# Designing a minibinder against a Levilactobacillus glyoxalase family protein

This site asks a binder to handle two kinds of chemistry at once. Methionines on the target's strands and a pair of aromatic residues on a loop offer greasy surface, but charged and polar groups lie among them, and stripping water from those costs energy.

The target is a glyoxalase/bleomycin resistance/extradiol dioxygenase family protein from Levilactobacillus.

Target sequence: MDARTTPYFSFADAKTAVSYYQEVFGATDVYRLSPDRDQARIFGVPDGVDLTDITMYGGFKILGLNFSFSDAFGGQTQPSNQVSVMLDINSADTQAVAALDQLYARLMASGKVTVKMPYAQQFWGNKMGTIVDQYGITWMLSCSPWADQRQSF

Starting binder: NEEAVRRMFELFRKMSKREIQRHLMFHMSDVSMAGLSEEEFKEEEQIAKEAFELALAEKAANQ

Backbone model:
Amino acid sequence: MDARTTPYFSFADAKTAVSYYQEVFGATDVYRLSPDRDQARIFGVPDGVDLTDITMYGGFKILGLNFSFSDAFGGQTQPSNQVSVMLDINSADTQAVAALDQLYARLMASGKVTVKMPYAQQFWGNKMGTIVDQYGITWMLSCSPWADQRQSF
Amino acid sequence: NEEAVRRMFELFRKMSKREIQRHLMFHMSDVSMAGLSEEEFKEEEQIAKEAFELALAEKAANQ
Repeated sequence: MDARTTPYFSFADAKTAVSYYQEVFGATDVYRLSPDRDQARIFGVPDGVDLTDITMYGGFKILGLNFSFSDAFGGQTQPSNQVSVMLDINSADTQAVAALDQLYARLMASGKVTVKMPYAQQFWGNKMGTIVDQYGITWMLSCSPWADQRQSF
Repeated sequence: NEEAVRRMFELFRKMSKREIQRHLMFHMSDVSMAGLSEEEFKEEEQIAKEAFELALAEKAANQ
């Protein structure tokens, strides 16, 4: 079955948000599509706005995982913890272990995230942490063995 | 507090170690998002840790 999930972010200013994810999360493969004038009218973008500042759709990668985004046309966004993004790596994959360790070091060096639980070895045996980014998105960072991940709950 | 530890222990004793570890991953994430002070977070962490240790000790004794 060909299926996947892609987190989709809505930002008040996606152009600025992309720079944040590039700097702070090391996001790669960034692209952003702006409207032409006819499309901008359909979205209700005022005349006189520089259309290169407007985002109809874009994408980037973090840890090789795909994320999509756009501007929040006509609305404000509200931070919520009802949905979190888990960056979940297999502890048997040494490249993934190093990549998440490096990502966490980058997040800490930036000074631009709120740490709710430091990404560290936890008393229950897994490495895990929780952070909130500048846009209010909650990220769970998890490193555990994936063998038997599908065990019943 | 002792009542909180006991309630969590009773939950964990019905679960495998693997199931408890997975529960604690999500539970401690939720606790971290609750707006607790550092001291309050450590108290919640200690409750969960103590319940986990009691559950593991019981499982080892029943081997």

The binder has 63 residues, so any residue with a higher number belongs to the target. Its helix 2 lies across the strands and reaches the aromatic pair, Phe123 and Trp124, which helix 3 also touches. All structures and outcomes here are computed, not measured. Each variant is compared with the working design, meaning the best one so far.

## 1. Valine in place of Phe26

The binder's Phe26, on helix 2, rests against the target's Met86 and Met140. Under this edit, predicted affinity holds about steady. Valine leaves both methionines and touches Phe153 instead, which suggests that a ring is dispensable here. The starting binder remains the working design.

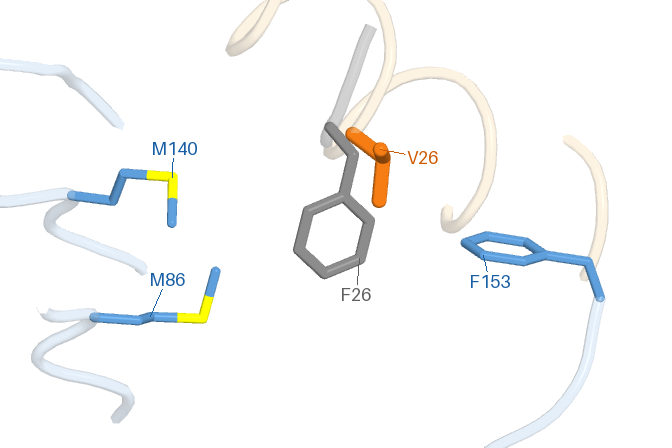
Valine (orange) in place of Phe26 (gray), with target Met86, Met140 and Phe153 in blue. In every panel, a dashed line is a polar contact in that particular model; some don't hold up in repeat predictions, and the text doesn't count them.

## 2. Proline in place of Arg18, glutamine in place of Glu19

On helix 2, Arg18 touches the target's Gln151, while Glu19 has no lasting contact. Together, the edits render the binder more potent in the prediction. Pro18 sits against Asp148, Gln19 meets Ser152 and hydrogen bonds to its backbone, and the binder's Ala48 reaches Phe123. Either edit could be responsible, and both are carried forward.

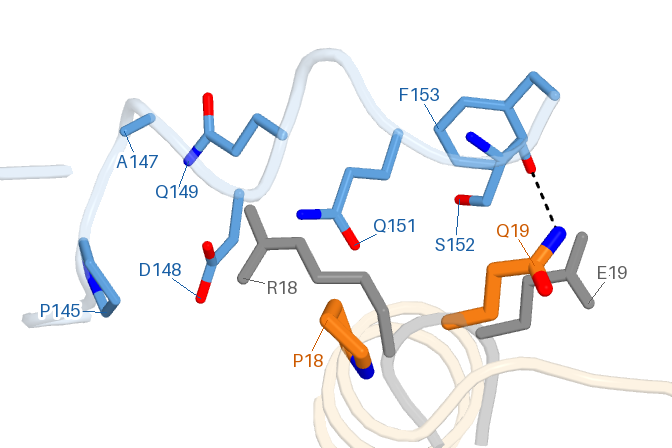
Proline and glutamine in place of Arg18 and Glu19, near target Asp148, Gln151 and Ser152.

## 3. Arginine in place of Asn1

Asn1 lies in a loop at the binder's N terminus, with no stable hold on the target. The edit's computed effect on binding is unfavorable. Arginine finds no partner either, and Gln19 stops resting against Ser152. The contacts offer no clear explanation, and Asn1 stays.

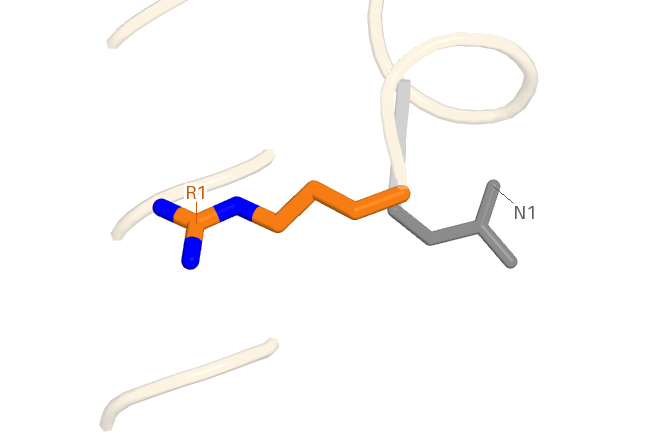
Arginine in place of Asn1, with no target residue near enough to draw.

## 4. Methionines in place of Phe41 and Lys49

On helix 3, Phe41 grazes the target's Met117 and Lys49 lies against Phe123. The double edit compromises predicted affinity. Met41 only brushes Lys116, while Met49 still meets Phe123. Helix 2 changes partners too: Ser32 takes over from Met28 at Met117 and from Ser29 at Thr130, which Met33 also leaves. Neither edit can be blamed alone, and both are dropped.

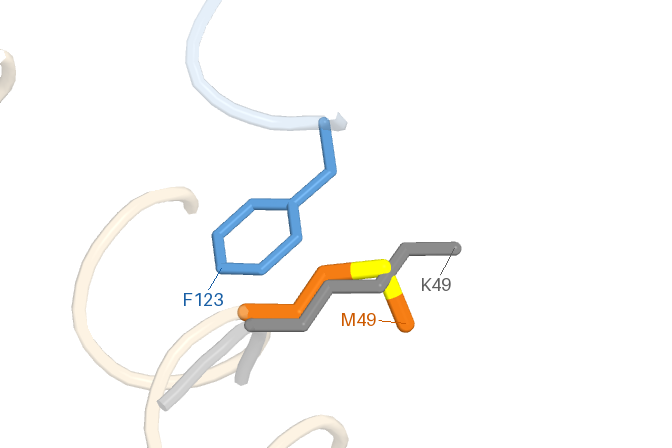
Methionine in place of Lys49, beside target Phe123.

## 5. Arginine in place of Gln21

Gln21, on helix 2, leans on the target's Trp124 and hydrogen bonds to its backbone. With arginine here, modelled affinity goes down. Both interactions survive, although Thr130 loses the binder's Ser29 and Met33 and gains Ser32. A longer, charged side chain may pay more to make the same contacts, so Gln21 is kept.

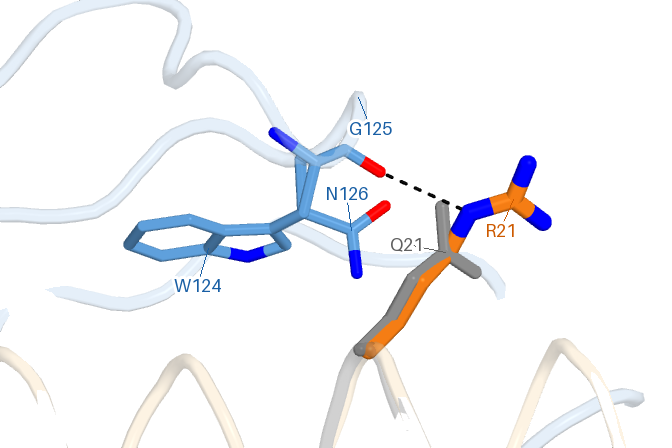
Arginine in place of Gln21, with target Trp124, Gly125 and Asn126.

## 6. Arginine in place of Pro18

Pro18 touches the target's Asp148, and this edit restores the original residue while keeping Gln19. The reversal leaves the binder less potent in the prediction. Arginine makes no lasting contact, Gln19 loses its bond to Ser152, and Met28 and Ala48 leave Met117 and Phe123, respectively.

This isolates a contribution from proline, which stays. Its rigid ring may help set the early part of helix 2 against the target.

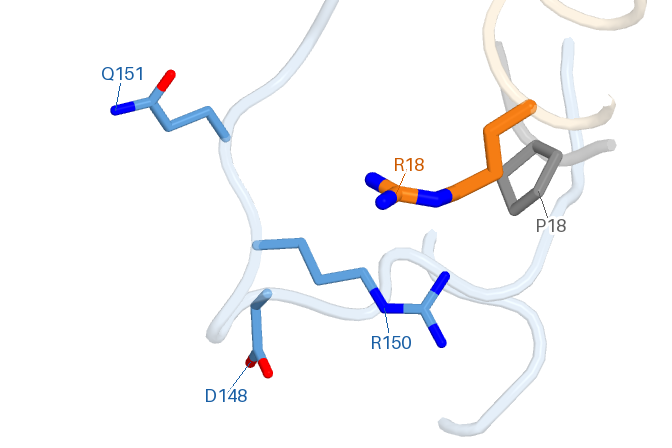
Arginine in place of Pro18, with target Asp148, Arg150 and Gln151.

## 7. Aspartate in place of Met25

Met25, on helix 2, makes hydrophobic contact with the target's Met86 and Met128. The predicted effect of aspartate on binding is favorable. Asp25 hydrogen bonds to Trp124 and Asn126 and still touches Met128. Nearby, the binder's Arg22 gains a salt bridge to Asp88, and the backbone of Gln21 bonds to Trp124. Gln19 moves from Ser152 to Gln151, and Phe26 leaves Met140.

The new polar network probably outweighs the lost greasy contact, since a charge can repay its loss of water when partners are well placed. Asp25 joins the working design.

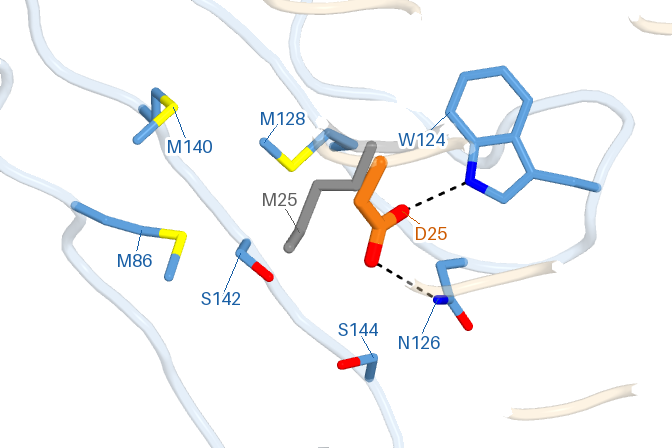
Aspartate in place of Met25, among target Met86, Trp124, Asn126 and Met128.

## 8. Alanine in place of Leu24

From helix 2, Leu24 covers both Phe123 and Trp124 of the target. The edit weakens expected affinity. Alanine reaches only Trp124, and the Gln21 backbone loses its hydrogen bond. A methyl group seems too small to fill this space, even though Arg22 and Phe26 pick up contacts with Met86 and Met140. Leucine stays.

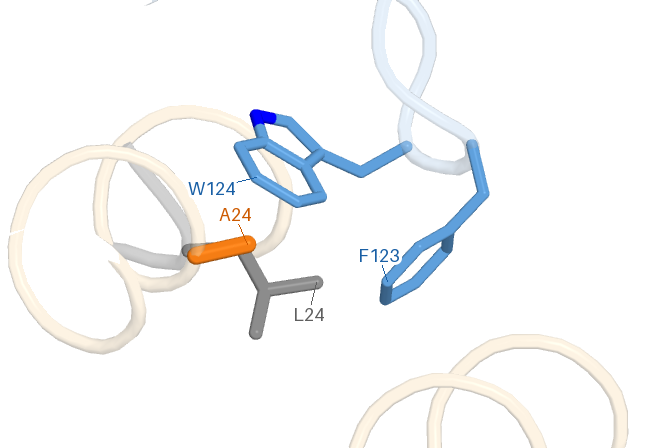
Alanine in place of Leu24, beside target Phe123 and Trp124.

## 9. Glutamate in place of Arg22, serine in place of Phe26

Arg22 pairs with the target's Asp88, hydrogen bonds to Ser142 and touches Gln149, while Phe26 rests on Met86. Under these edits, predicted affinity falls sharply. Neither new residue holds a contact, and Gln19, Gln21 and Ser29 also lose interactions.

Reversing the charge opposite Asp88 is the likelier cause, given that valine is tolerated at 26 in an earlier background. Serine is smaller and polar, however, and may share the blame. Both edits are discarded.

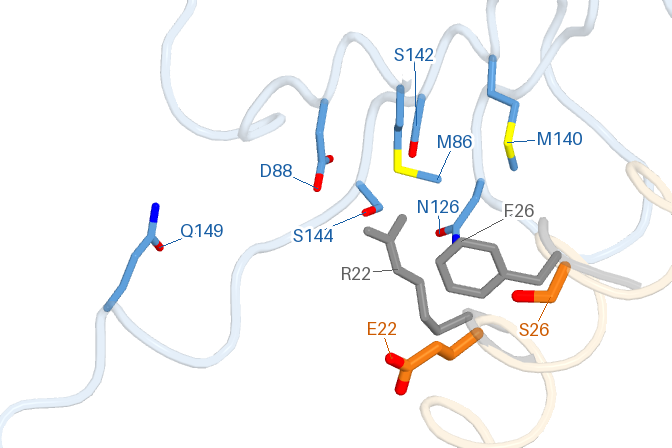
Glutamate and serine in place of Arg22 and Phe26, near target Met86, Asp88, Ser142 and Gln149.

## 10. Glycine in place of Leu24

This edit removes the side chain that spans the target's Phe123 and Trp124. It renders the binder far less potent in the prediction. The variant cannot be placed reliably on the target, so its contacts are unknown. Glycine plausibly both empties the space and loosens helix 2, and Leu24 is retained.

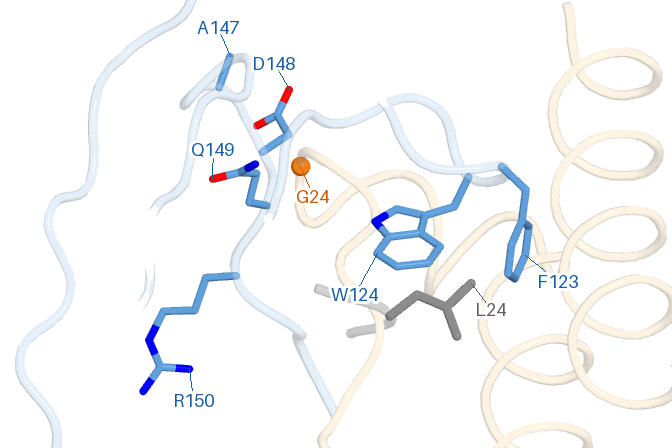
Glycine in place of Leu24, overlaid on the working design's pose, with target Phe123 and Trp124.

## 11. Threonine in place of Lys49

Lys49 reaches from helix 3 to the target's Phe123. The modelled effect on binding is unfavorable. Threonine still touches the ring, and Phe26 regains Met140, so the contacts do not explain the loss. With methionine also part of a weaker variant, lysine's combination of long stem and charged tip may matter. Lys49 stays.

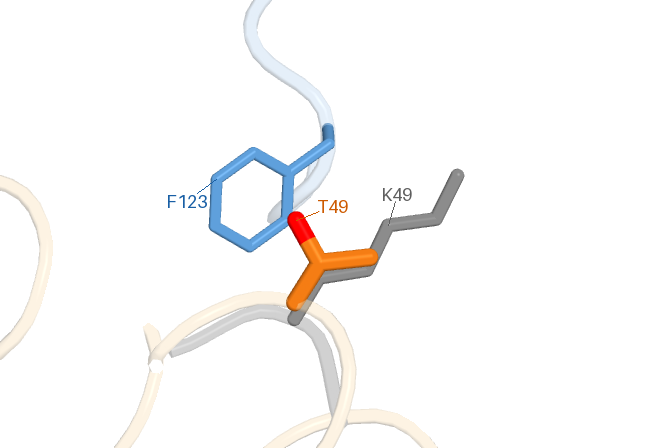
Threonine in place of Lys49, beside target Phe123.

## 12. Tyrosine in place of His23

His23, on helix 2, only skims the target's Gln151. The edit essentially spares predicted affinity. Tyrosine has no regular partner, suggesting a peripheral position. Gains by Arg22 and Phe26 on the target's methionines may offset losses at Gln19 and Gln21. The working design is unchanged.

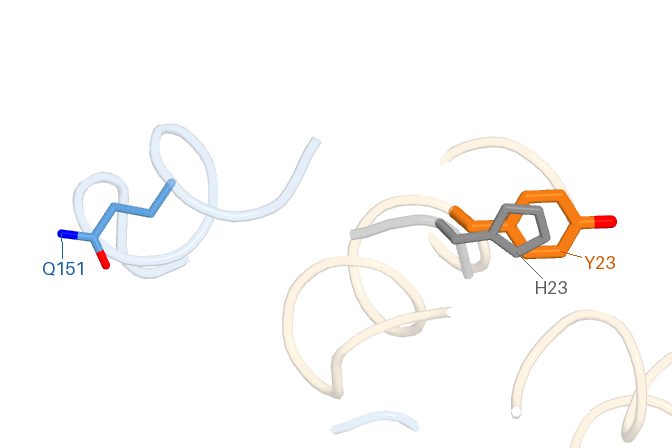
Tyrosine in place of His23, near target Gln151.

## 13. Glutamate in place of Asp25

Asp25 hydrogen bonds to the target's Trp124 and Asn126, and glutamate carries the same charge one methylene farther out. With this edit, computed affinity drops steeply. Glu25 loses both bonds and lies against Met86 and Met128, close to the negative Asp88. It bonds to Ser142, which Arg22 gives up.

The extra length apparently carries the charge past its partners and into repulsion. Asp25 is kept.

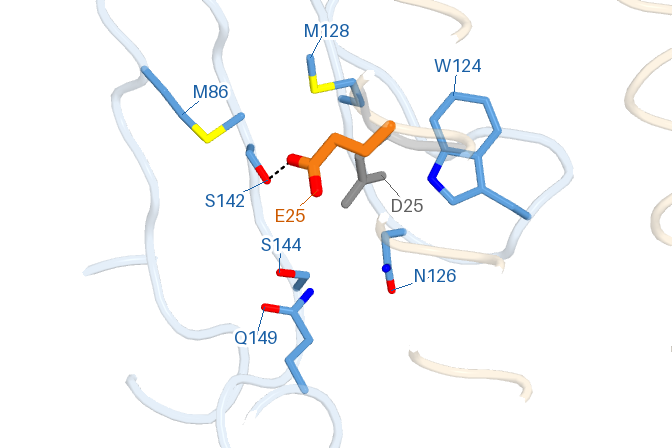
Glutamate in place of Asp25, among target Met86, Trp124, Asn126, Met128 and Ser142.

## 14. Asparagine in place of Pro18, tyrosine in place of Gln21

Pro18 now lightly brushes the target's Ala147 to Gln149, while Gln21 holds Trp124 through packing and hydrogen bonds. The pair of edits makes the binder much less potent in the model. Asn18 has no stable contact, Tyr21 merely grazes Trp124 and Asn126, and Arg22 loses Ser142 and Gln149.

Both positions are sensitive to single edits, so either could contribute. Neither edit is kept.

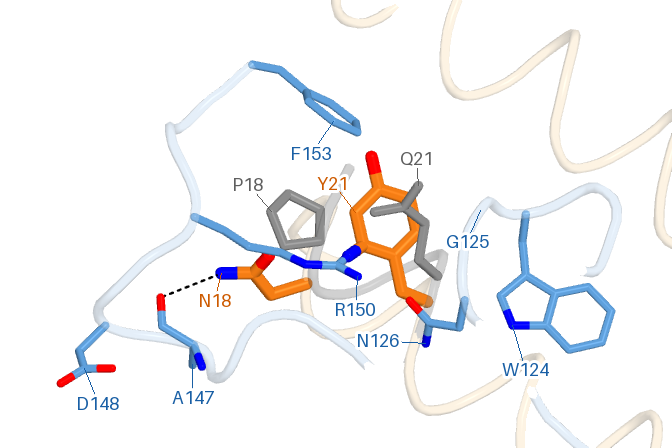
Asparagine and tyrosine in place of Pro18 and Gln21, near target Trp124, Asn126 and Asp148.

## 15. Arginine in place of Leu24

Here a long, charged side chain replaces the leucine lying on the target's Phe123 and Trp124. The predicted effect on binding is strongly unfavorable. Arginine keeps only Trp124, the Gln21 backbone bond disappears, and Asp25 leaves Met128. Taken with alanine and glycine, this suggests that the aromatic pair needs compact hydrophobic bulk. Leu24 remains.

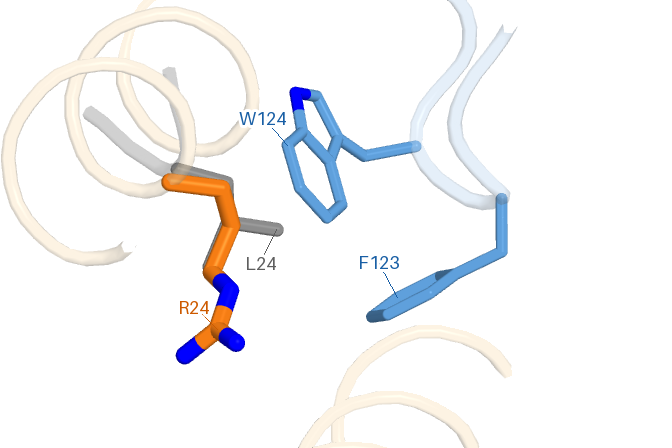
Arginine in place of Leu24, beside target Phe123 and Trp124.

## 16. Alanine in place of Ser29

Ser29, on helix 2, hydrogen bonds to Thr130 on a target strand. The edit boosts predicted affinity. Alanine lightly touches Met117, Met128, Thr130 and Met140, while the binder's Ser32 takes over the bond to Thr130 and Met33 leaves that residue.

A methyl group probably suits these methionines better than a hydroxyl does, and alanine also favors helices. The Ser32 bond alone is an unlikely explanation, because weaker variants have it too. Ala29 is carried forward.

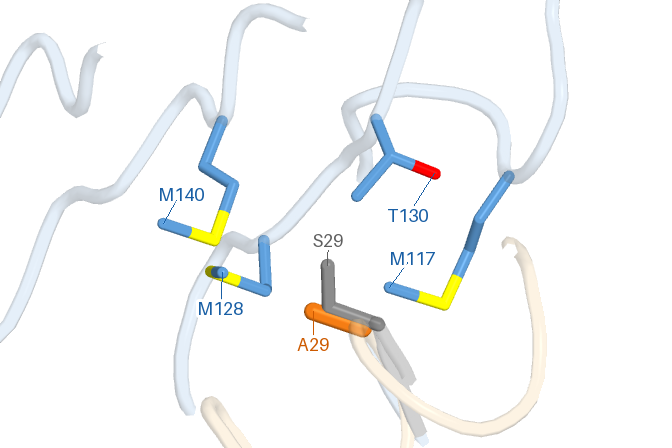
Alanine in place of Ser29, among target Met117, Met128, Thr130 and Met140.

## 17. Alanine in place of Asp25

This edit removes the carboxylate that bonds to the target's Trp124 and Asn126. Under it, expected affinity goes down. Alanine touches Trp124 and Met128 but cannot replace those bonds, and the links from the Gln21 backbone to Trp124 and from Arg22 to Ser142 also vanish. Aspartate's advantage thus appears to involve its polar group as well as its shortness, and it stays.

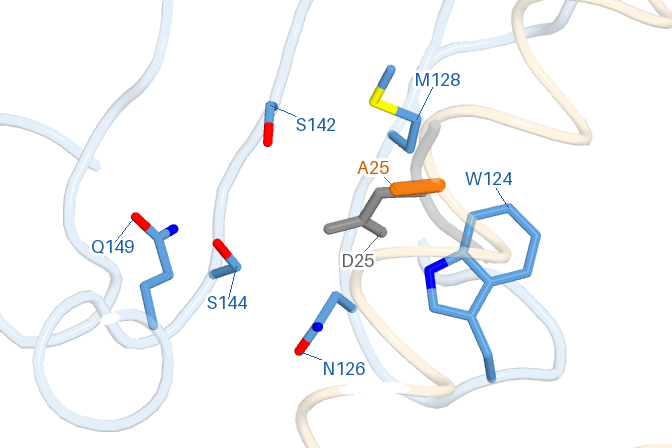
Alanine in place of Asp25, with target Trp124, Asn126, Met128 and Ser142.

## 18. Tryptophan in place of Phe52

Phe52, on helix 3, sits against the target's Phe123 and Trp124. The edit leaves the binder about equally potent in the prediction. Tryptophan keeps both contacts and adds a hydrogen bond to the Phe123 backbone, but Leu24 loses Phe123 and the Gln21 backbone bond goes. These changes may cancel, and Phe52 is retained.

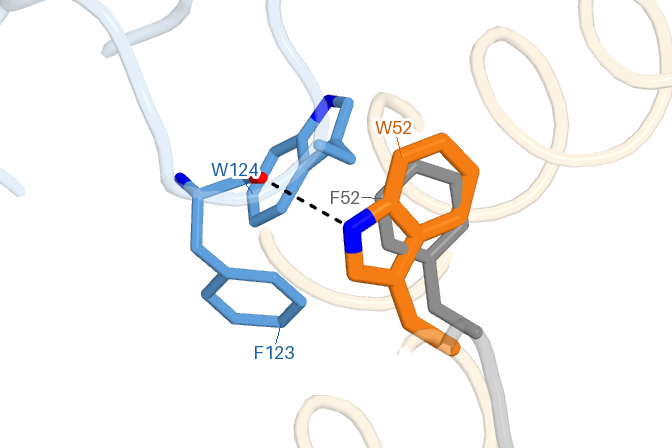
Tryptophan in place of Phe52, beside target Phe123 and Trp124.

## The resulting design and what the target wants

The best design is variant 16, which carries proline in place of Arg18, glutamine in place of Glu19, aspartate in place of Met25 and alanine in place of Ser29. It is predicted to bind far better than the start, and its interface is modelled with confidence.

Final sequence: NEEAVRRMFELFRKMSKPQIQRHLDFHMADVSMAGLSEEEFKEEEQIAKEAFELALAEKAANQ

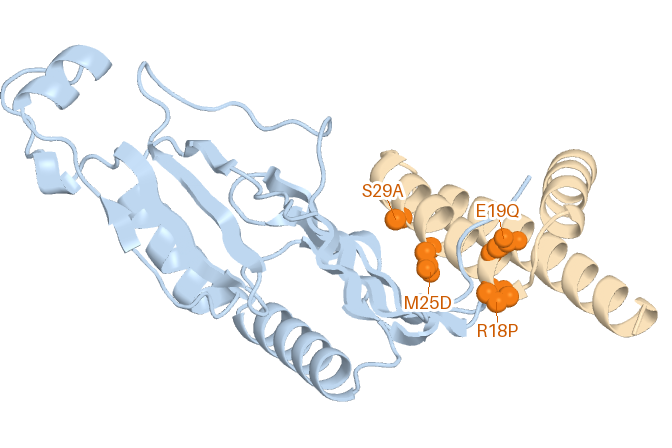
The final complex, with the target pale blue, the binder pale orange and the side chains that differ from the start as orange spheres.

The predictions favor a polar cluster on the binder's helix 2. Gln21 holds the target's Trp124, a short acid at 25 bonds to Trp124 and Asn126, and Arg22 engages Asp88 and Ser142, although no variant tests that arginine alone. Proline is preferred at 18. Gln19 contacts Gln149 to Gln151 in the final model, but its own contribution is unresolved.

Around this cluster, the predictions favor hydrophobic cover: leucine at 24 and an aromatic residue at 52 against Phe123 and Trp124, lysine at 49 alongside Phe123, and alanine at 29 facing the methionines. Positions 23 and 26 show some latitude.

They argue against shrinking or charging position 24, lengthening or removing the acid at 25, putting a bulkier residue at 21 and, most likely, bringing negative charge close to the target's Asp88.